# Side-chain replacements in a minibinder against a pyruvate kinase C-terminal domain protein

The starting design was a 75-residue, four-helix minibinder, modelled with its third and fourth helices providing most of the interface. Its target was a pyruvate kinase C-terminal domain-containing protein from Chloroflexota. Every structure and binding outcome described here was computed, and none was measured.

Target sequence: MEEKIVYFEKTGKDNTEALFEIVDRAITELGIQKIVLASTRGDTARFAMDRYKGQGVRLIVIPHQYGFGPGQRFPQELVERAEKEGHVVYFGTMLFHQEKLFGSGPAQWVADFLRAFSQGVKVCVEILLMAGNAGLVAQEEEVIVIAGTGWGAETALIMTGATSTNLKTMHISRILCKPL

Starting binder: SDFEEFVLELAGMSRKQAQKELLKYLKDWLKELKKKKMSEKEELDYQLVDFVAGNPEMFEGFALFVQSKAKEMAS

Predicted complex (target, then binder):
Amino acid sequence: MEEKIVYFEKTGKDNTEALFEIVDRAITELGIQKIVLASTRGDTARFAMDRYKGQGVRLIVIPHQYGFGPGQRFPQELVERAEKEGHVVYFGTMLFHQEKLFGSGPAQWVADFLRAFSQGVKVCVEILLMAGNAGLVAQEEEVIVIAGTGWGAETALIMTGATSTNLKTMHISRILCKPL
Amino acid sequence: SDFEEFVLELAGMSRKQAQKELLKYLKDWLKELKKKKMSEKEELDYQLVDFVAGNPEMFEGFALFVQSKAKEMAS
Repeated sequence: MEEKIVYFEKTGKDNTEALFEIVDRAITELGIQKIVLASTRGDTARFAMDRYKGQGVRLIVIPHQYGFGPGQRFPQELVERAEKEGHVVYFGTMLFHQEKLFGSGPAQWVADFLRAFSQGVKVCVEILLMAGNAGLVAQEEEVIVIAGTGWGAETALIMTGATSTNLKTMHISRILCKPL
Repeated sequence: SDFEEFVLELAGMSRKQAQKELLKYLKDWLKELKKKKMSEKEELDYQLVDFVAGNPEMFEGFALFVQSKAKEMAS
């Protein structure tokens, strides 16, 4: 089987529309109807909600946890809209953003290995585990996972659900797109 | 750290030997960590290392990454 990976040249460019064109094909071809996505200010989440309105796609939106910065940047009205449209916005502990989360031993080197793929891939693993810990993605459940930088979404993976206390079911079955 | 000192030793090994030594180190590390009641942080650390050590294809990639960094550190 042959699969295409799209590589974006720069992270400082808004790749969100191009990413969602790729995700649309994955939804249609693979029948995946659940998307876990990082969205700090809500722009990516709003784009996704507009795009998938009425199409049976369920979004699990992962903003920053409360207390991570000086204020919560994800708009409350967007939380309310997401819930009305059958989605979830989950504010949980950011597993990979804790000071010295991995310490100085082998676990830190595993985290560094994930960043060798890209920051977006590392964030995708983080939000997948957050969603799993919250019971929003089942163990082994196949989902689309989307992350990006402050300028928009640029990494999309197909992964299987896991938790931070049981990672054995985690798998990245496809890389749909990522930056170079 | 103790792990960084160990990693430097991998730089002079063949790829095959480095993979064997790294896997042994990780398995011993996991055993030592599990002997005590783990905090939430230690539990996540355990799971990440156990995931890599227990998946042959993932481990091979991780070991190549570690040895490459070891050679950079030694040069």

The binder's first two helices met the target at Pro106 and Trp109, and its fourth lay along the target helix bearing Trp109, Val110 and Phe113. Its third helix spanned a largely hydrophobic surface around target Phe96 and reached the loop from Ser164 to Met170. Each candidate was compared with the parent, meaning the best design up to that point.

## Asp45His, Gln47Lys and Val49Arg

With Asp45His, Gln47Lys and Val49Arg, predicted affinity fell sharply. In the parent's third helix, Asp45 and Val49 rested against target Ala107, Val49 also met Pro106, and Gln47 hydrogen-bonded to the backbone of target Thr165 and Leu167. The candidate could not be placed reliably. Long cationic side chains may have fitted these close contacts poorly, but no single replacement could be blamed.

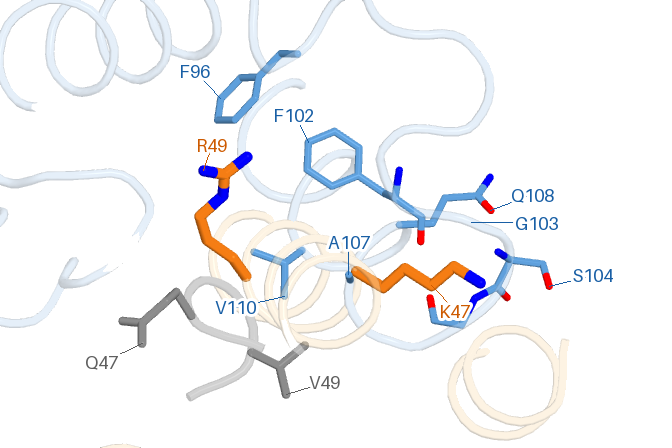
Gln47Lys and Val49Arg laid onto the parent's pose near target Phe96, Phe102 and Ala107, with old side chains gray, new ones orange and target residues blue. Here and below, any dashes link polar atoms that lie close in one sampled model; some don't hold up in repeat predictions, and the text doesn't count them.

## Phe62Glu

Phe62Glu was predicted to be severely damaging. The ring projected from the binder's fourth helix against target Trp109, Val110 and Phe113, and with glutamate no credible complex emerged. The likely cost was twofold: losing an aromatic contact and putting a carboxylate in nonpolar surroundings.

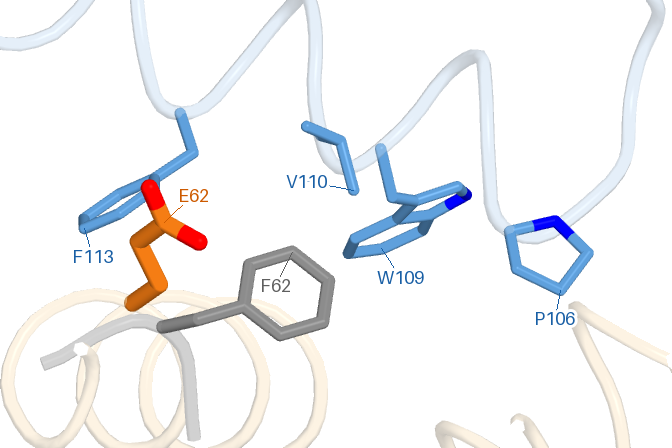
Phe62Glu laid onto the parent's pose beside target Trp109, Val110 and Phe113.

## Phe3Tyr, Glu43Arg and Leu44Glu

The combination of Phe3Tyr, Glu43Arg and Leu44Glu was computed to be highly unfavorable, and its position on the target was uncertain. In the parent, Phe3 covered target Gly105, Pro106 and Trp109, Glu43 touched Thr165, and Leu44 sat against Phe96, Leu101 and Ser164. A charge in place of that leucine was a plausible liability, though untested alone.

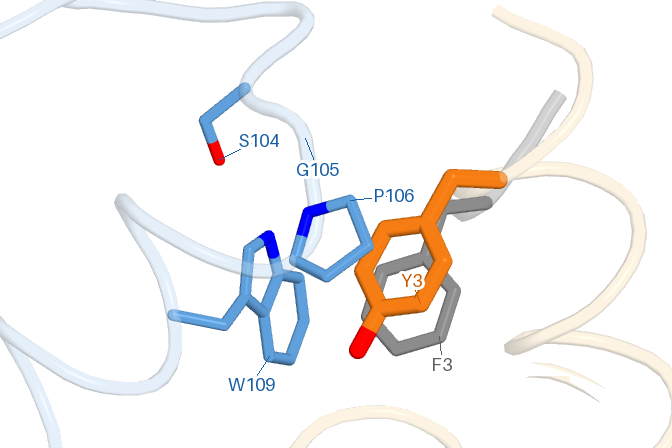
Phe3Tyr beside target Gly105, Pro106 and Trp109.

## Gln47Arg

Gln47Arg on its own brought a steep decrease in predicted affinity, with no dependable binding mode. Glutamine's amide can both donate and accept hydrogen bonds, which suited the backbone of target Thr165 and Leu167. Arginine is longer and its side chain only donates, so it probably could not reproduce that pairing.

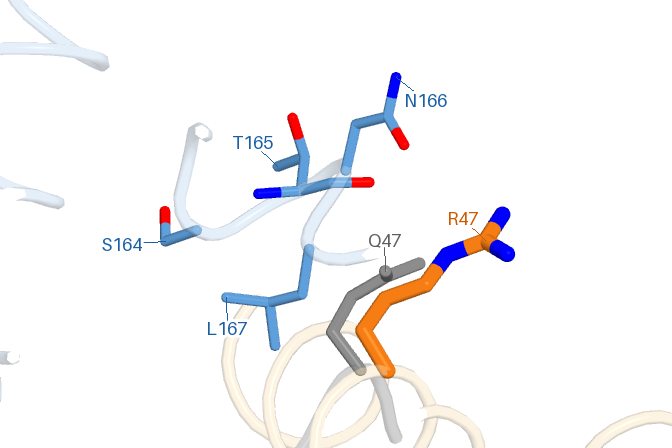
Gln47Arg beside the target loop from Ser164 to Leu167.

## Glu43Asp, Phe51Ile and Val66Ile

Predicted affinity fell a long way with Glu43Asp, Phe51Ile and Val66Ile. The original residues had contacted, respectively, target Thr165, the Leu167 and Met170 pair, and Trp109. Each replacement preserved charge or hydrophobicity, yet the candidate found no convincing pose. Shape presumably mattered, although this combination could not show where.

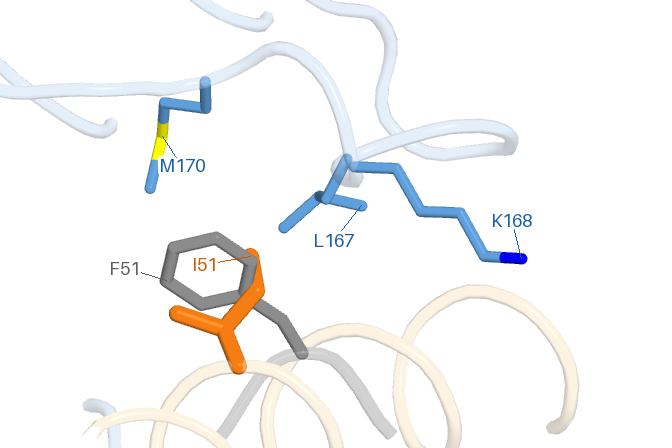
Phe51Ile near target Leu167 and Met170.

## Gln47Asn

Gln47Asn was computed to be unfavorable. The shorter amide still lay against target Thr165 and Leu167, but it exchanged their backbone hydrogen bonds for bonding to the backbone of Ser164. Binder Leu48 also lost contact with target Leu167. Taken with the arginine result, this suggested that the loop required glutamine's reach as well as its chemistry.

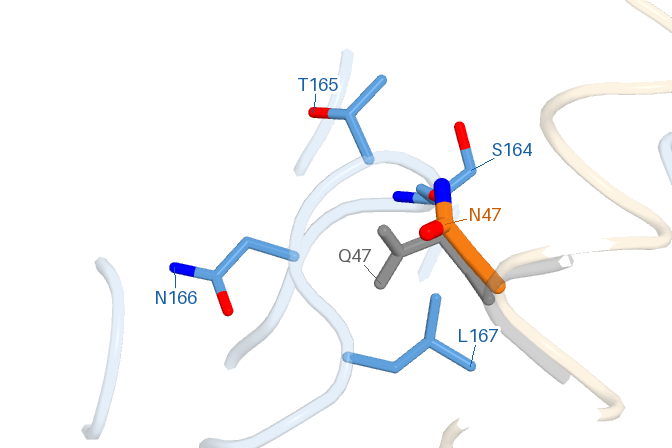
Gln47Asn alongside target Ser164, Thr165 and Leu167.

## Leu48Met, Phe65Val and Met73His

Together, Leu48Met, Phe65Val and Met73His were predicted to be very damaging, leaving the binder's placement unresolved. Leu48 had met target Phe96, Phe102 and Leu167. On the binder's fourth helix, Phe65 had covered target Asp112, Phe113 and Ala116, while Met73 touched Trp109. Several nonpolar contacts were altered at once, so their contributions could not be separated.

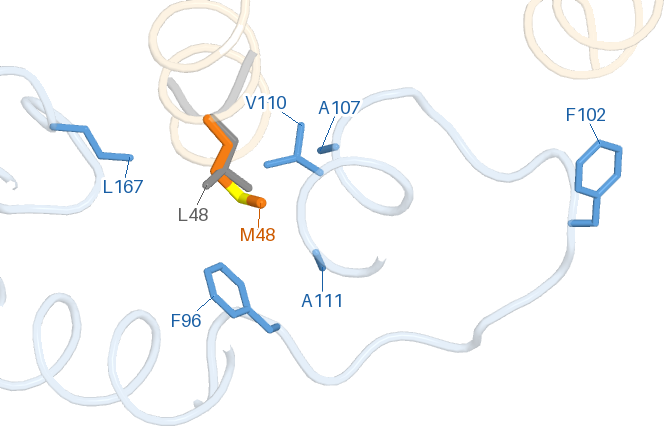
Leu48Met among target Phe96, Phe102, Val110 and Leu167.

## Phe51Leu

Phe51Leu caused a large fall in predicted affinity. The parent's ring, on the third helix, lay across target Leu167 and Met170, whereas the leucine candidate had no trustworthy pose. Hydrophobicity alone apparently did not suffice, and a broad, flat side chain may have been needed. That could also account for the earlier result involving isoleucine.

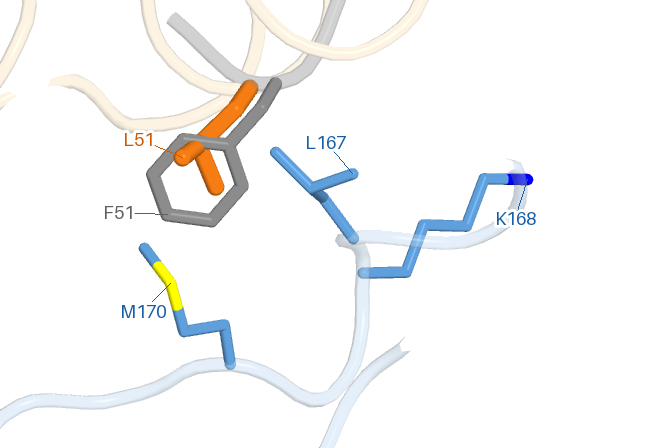
Phe51Leu next to target Leu167 and Met170.

## Gly61Ala

Gly61Ala was predicted to be tolerated, with essentially no change. The glycine, in the binder's fourth helix, only grazed target Phe113, and the added methyl group made a fuller contact. That contact brought no evident benefit, and the starting design remained the parent.

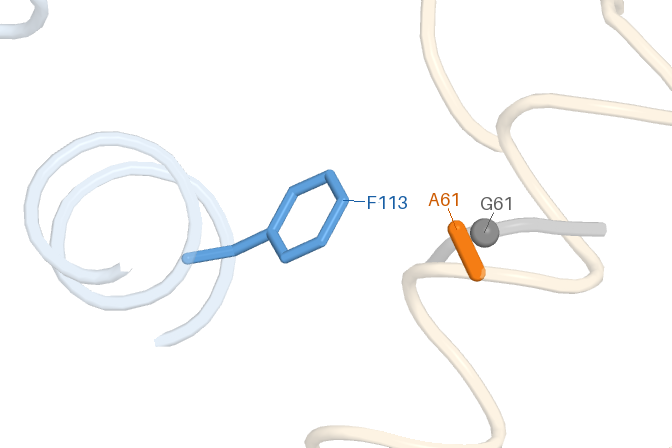
Gly61Ala beside target Phe113.

## Leu44Phe

With Leu44Phe, predicted affinity rose. The phenylalanine kept the leucine's contacts with target Phe96 and Ser164, gave up Leu101, and reached Leu95, Leu129 and Leu167. Nearby, binder Leu48 traded target Leu167 for Val110. The larger ring seemed to fill a hydrophobic recess that leucine had only partly occupied. This candidate became the parent.

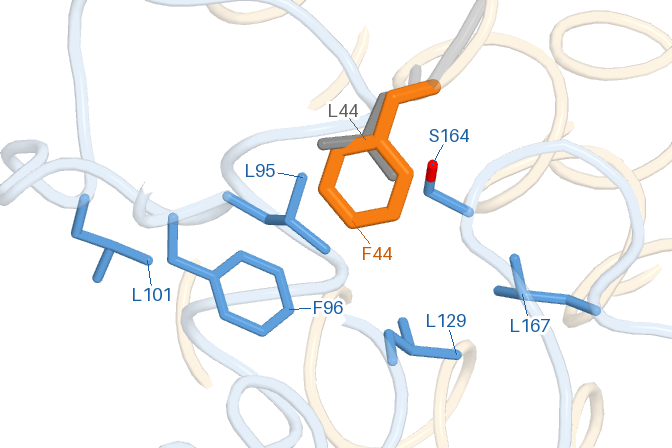
Leu44Phe among target Leu95, Phe96, Leu129 and Leu167.

## Phe3Ser

Predicted affinity decreased with Phe3Ser. The serine, in the first helix, retained target Trp109 and hydrogen-bonded to the backbone of Phe102, but no longer covered Gly105 and Pro106. Binder Leu22, Tyr25 and Leu26 gained contact with target Trp109 while binder Val66 and Lys69 lost it, and Gln47 lost its hydrogen bond to target Leu167. The ring may therefore have helped hold the wider interface in register.

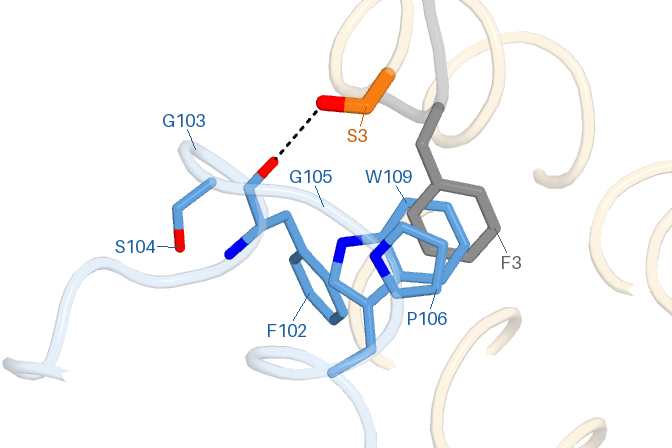
Phe3Ser near target Phe102, Pro106 and Trp109.

## Ser1Tyr, Phe3Leu and Glu4Asn

Ser1Tyr, Phe3Leu and Glu4Asn were jointly computed to be unfavorable. Ser1 and Glu4 had only brushed target Ser104. The new tyrosine made no persistent contact, the asparagine hydrogen-bonded to target Trp109, and the leucine kept Pro106 and Trp109 but lost Gly105.

Elsewhere, binder Lys41 gained target Phe102 and binder Asp45 moved from target Ala107 to Pro106. Binder Leu26 lost target Pro106, and binder Val49 lost target Ala107. The new contacts evidently did not compensate, though the responsible replacement was not isolated.

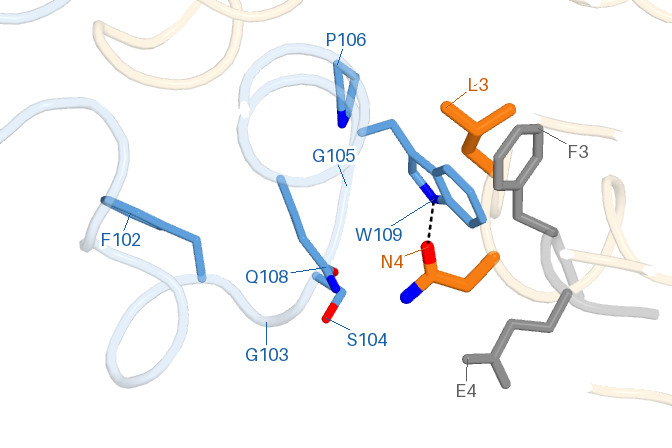
Phe3Leu and Glu4Asn near target Ser104, Pro106 and Trp109.

## Phe3Tyr, Glu43Asp and Lys69Glu

The candidate carrying Phe3Tyr, Glu43Asp and Lys69Glu was predicted to suffer a large decrease in affinity. Binder position 3 still covered target Gly105, Pro106 and Trp109, position 43 remained at the fringe of Thr165, and position 69 still lay against Trp109 despite its reversed charge. The contacts did not explain the loss.

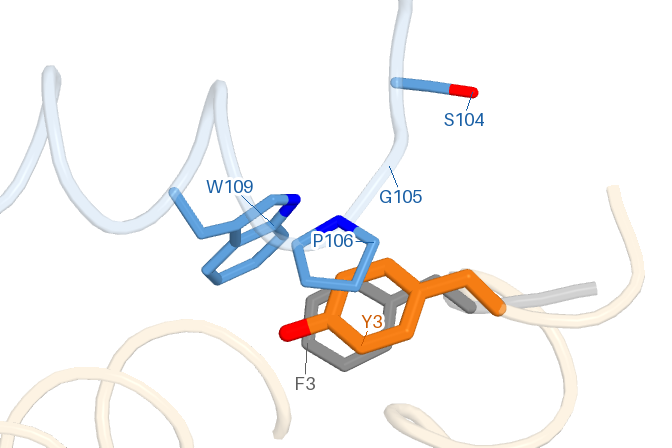
Phe3Tyr with target Ser104, Gly105, Pro106 and Trp109.

## Tyr25Lys, Leu48Phe and Val49Leu

Combining Tyr25Lys, Leu48Phe and Val49Leu was computed to be strongly unfavorable, and no reliable arrangement was found. Tyr25 had only skimmed target Pro106, whereas Leu48 sat against Phe96 and Val110, and Val49 against Pro106 and Ala107. Enlarging two adjacent residues of the third helix may have crowded the interface.

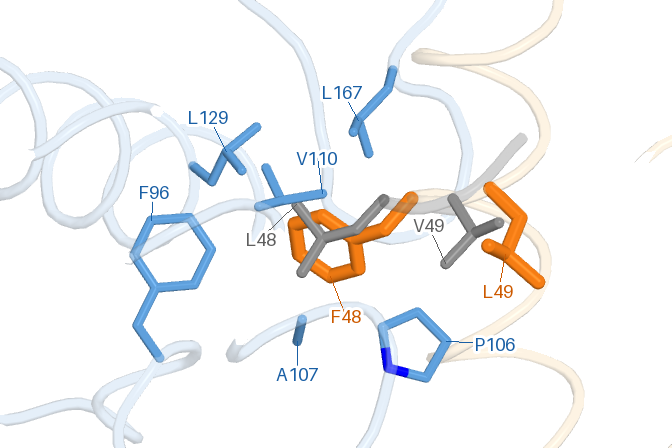
Leu48Phe and Val49Leu near target Phe96, Pro106, Ala107 and Val110.

## Trp29Ile

Trp29Ile was predicted to be damaging. The indole on the binder's second helix rested against target Pro106, which isoleucine scarcely reached. Proline pairs well with aromatic faces, and losing that contact was a reasonable explanation.

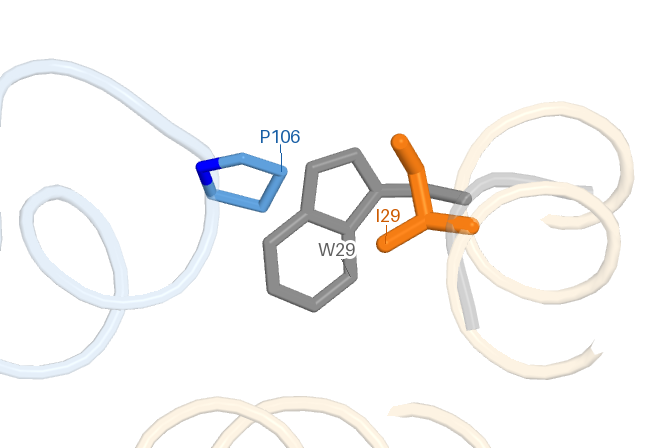
Trp29Ile beside target Pro106.

## Leu48Phe

For Leu48Phe alone, predicted affinity fell steeply. The ring retained target Phe96 and Val110 and added Ala111, Leu114 and Leu167, so lost contacts were not the explanation. Perhaps it was too bulky for a space leucine already filled. This replacement could have accounted for much of the loss seen when it accompanied Tyr25Lys and Val49Leu.

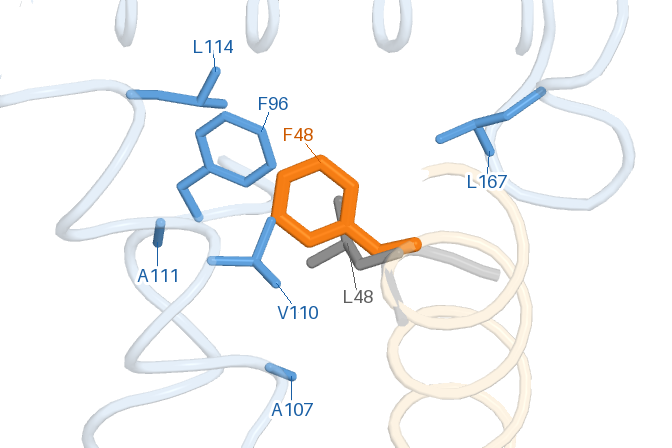
Leu48Phe among target Phe96, Val110, Ala111, Leu114 and Leu167.

## Phe3Tyr

By itself, Phe3Tyr decreased predicted affinity. Tyrosine preserved the contacts with target Gly105, Pro106 and Trp109 and added Ser104, leaving no obvious cause, although its hydroxyl may have been awkward to accommodate. The loss was smaller than with Glu43Asp and Lys69Glu present, implying that one or both had added to the damage.

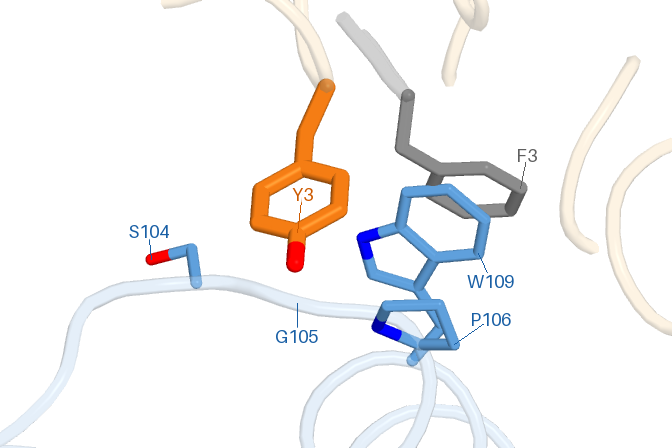
Phe3Tyr against target Ser104, Gly105, Pro106 and Trp109.

## Gly12Thr, Phe51Trp and Asn55Arg

The set of Gly12Thr, Phe51Trp and Asn55Arg was predicted to be advantageous. Tryptophan kept the phenylalanine's contacts with target Leu167 and Met170, reached Leu114, and hydrogen-bonded to the Met170 backbone. Binder position 12 made no lasting target contact before or after, while Arg55, in a binder loop, newly brushed target Met170 and His171. Binder Lys41 also gained target Glu99 and Phe102, and binder Leu48 regained target Leu167.

An indole offers both a broad face and a hydrogen-bond donor, which would suit this loop, but the gain could be credited only to the set. All three replacements were kept.

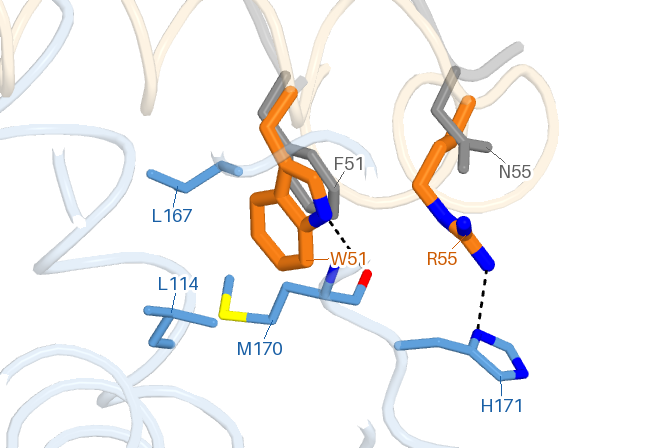
Phe51Trp and Asn55Arg near target Leu114, Leu167, Met170 and His171.

## The resulting design

That last candidate was the best overall, carrying Gly12Thr, Leu44Phe, Phe51Trp and Asn55Arg. Its interface was modelled with confidence, and its predicted affinity was far above that of the start.

Final binder: SDFEEFVLELATMSRKQAQKELLKYLKDWLKELKKKKMSEKEEFDYQLVDWVAGRPEMFEGFALFVQSKAKEMAS

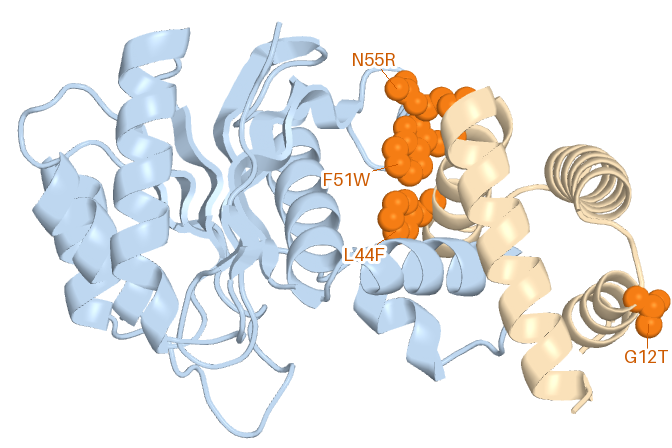
The final complex, with the target pale blue, the binder pale orange and side chains that differ from the start as orange spheres.

## What the predictions favored

The predictions favored a mainly hydrophobic interface with aromatic rings in particular places. On the binder, these were Phe44 in the recess lined by target Leu95, Phe96 and Leu129, Phe62 against target Trp109, Val110 and Phe113, and Phe3 and Trp29 around target Pro106. Binder position 51 called for a large aromatic over target Leu167 and Met170, with tryptophan present in the best design. The key polar residue was binder Gln47, whose amide matched the backbone of target Thr165 and Leu167.

The changes to avoid, by these predictions, were a carboxylate at binder position 62, smaller side chains at 3, 29 or 51, tyrosine at 3, and arginine or asparagine at 47. Extra bulk was favored only where there seemed to be room: exchanging leucine for phenylalanine raised predicted affinity at binder position 44 but sharply lowered it at 48, where leucine remained the preferred residue.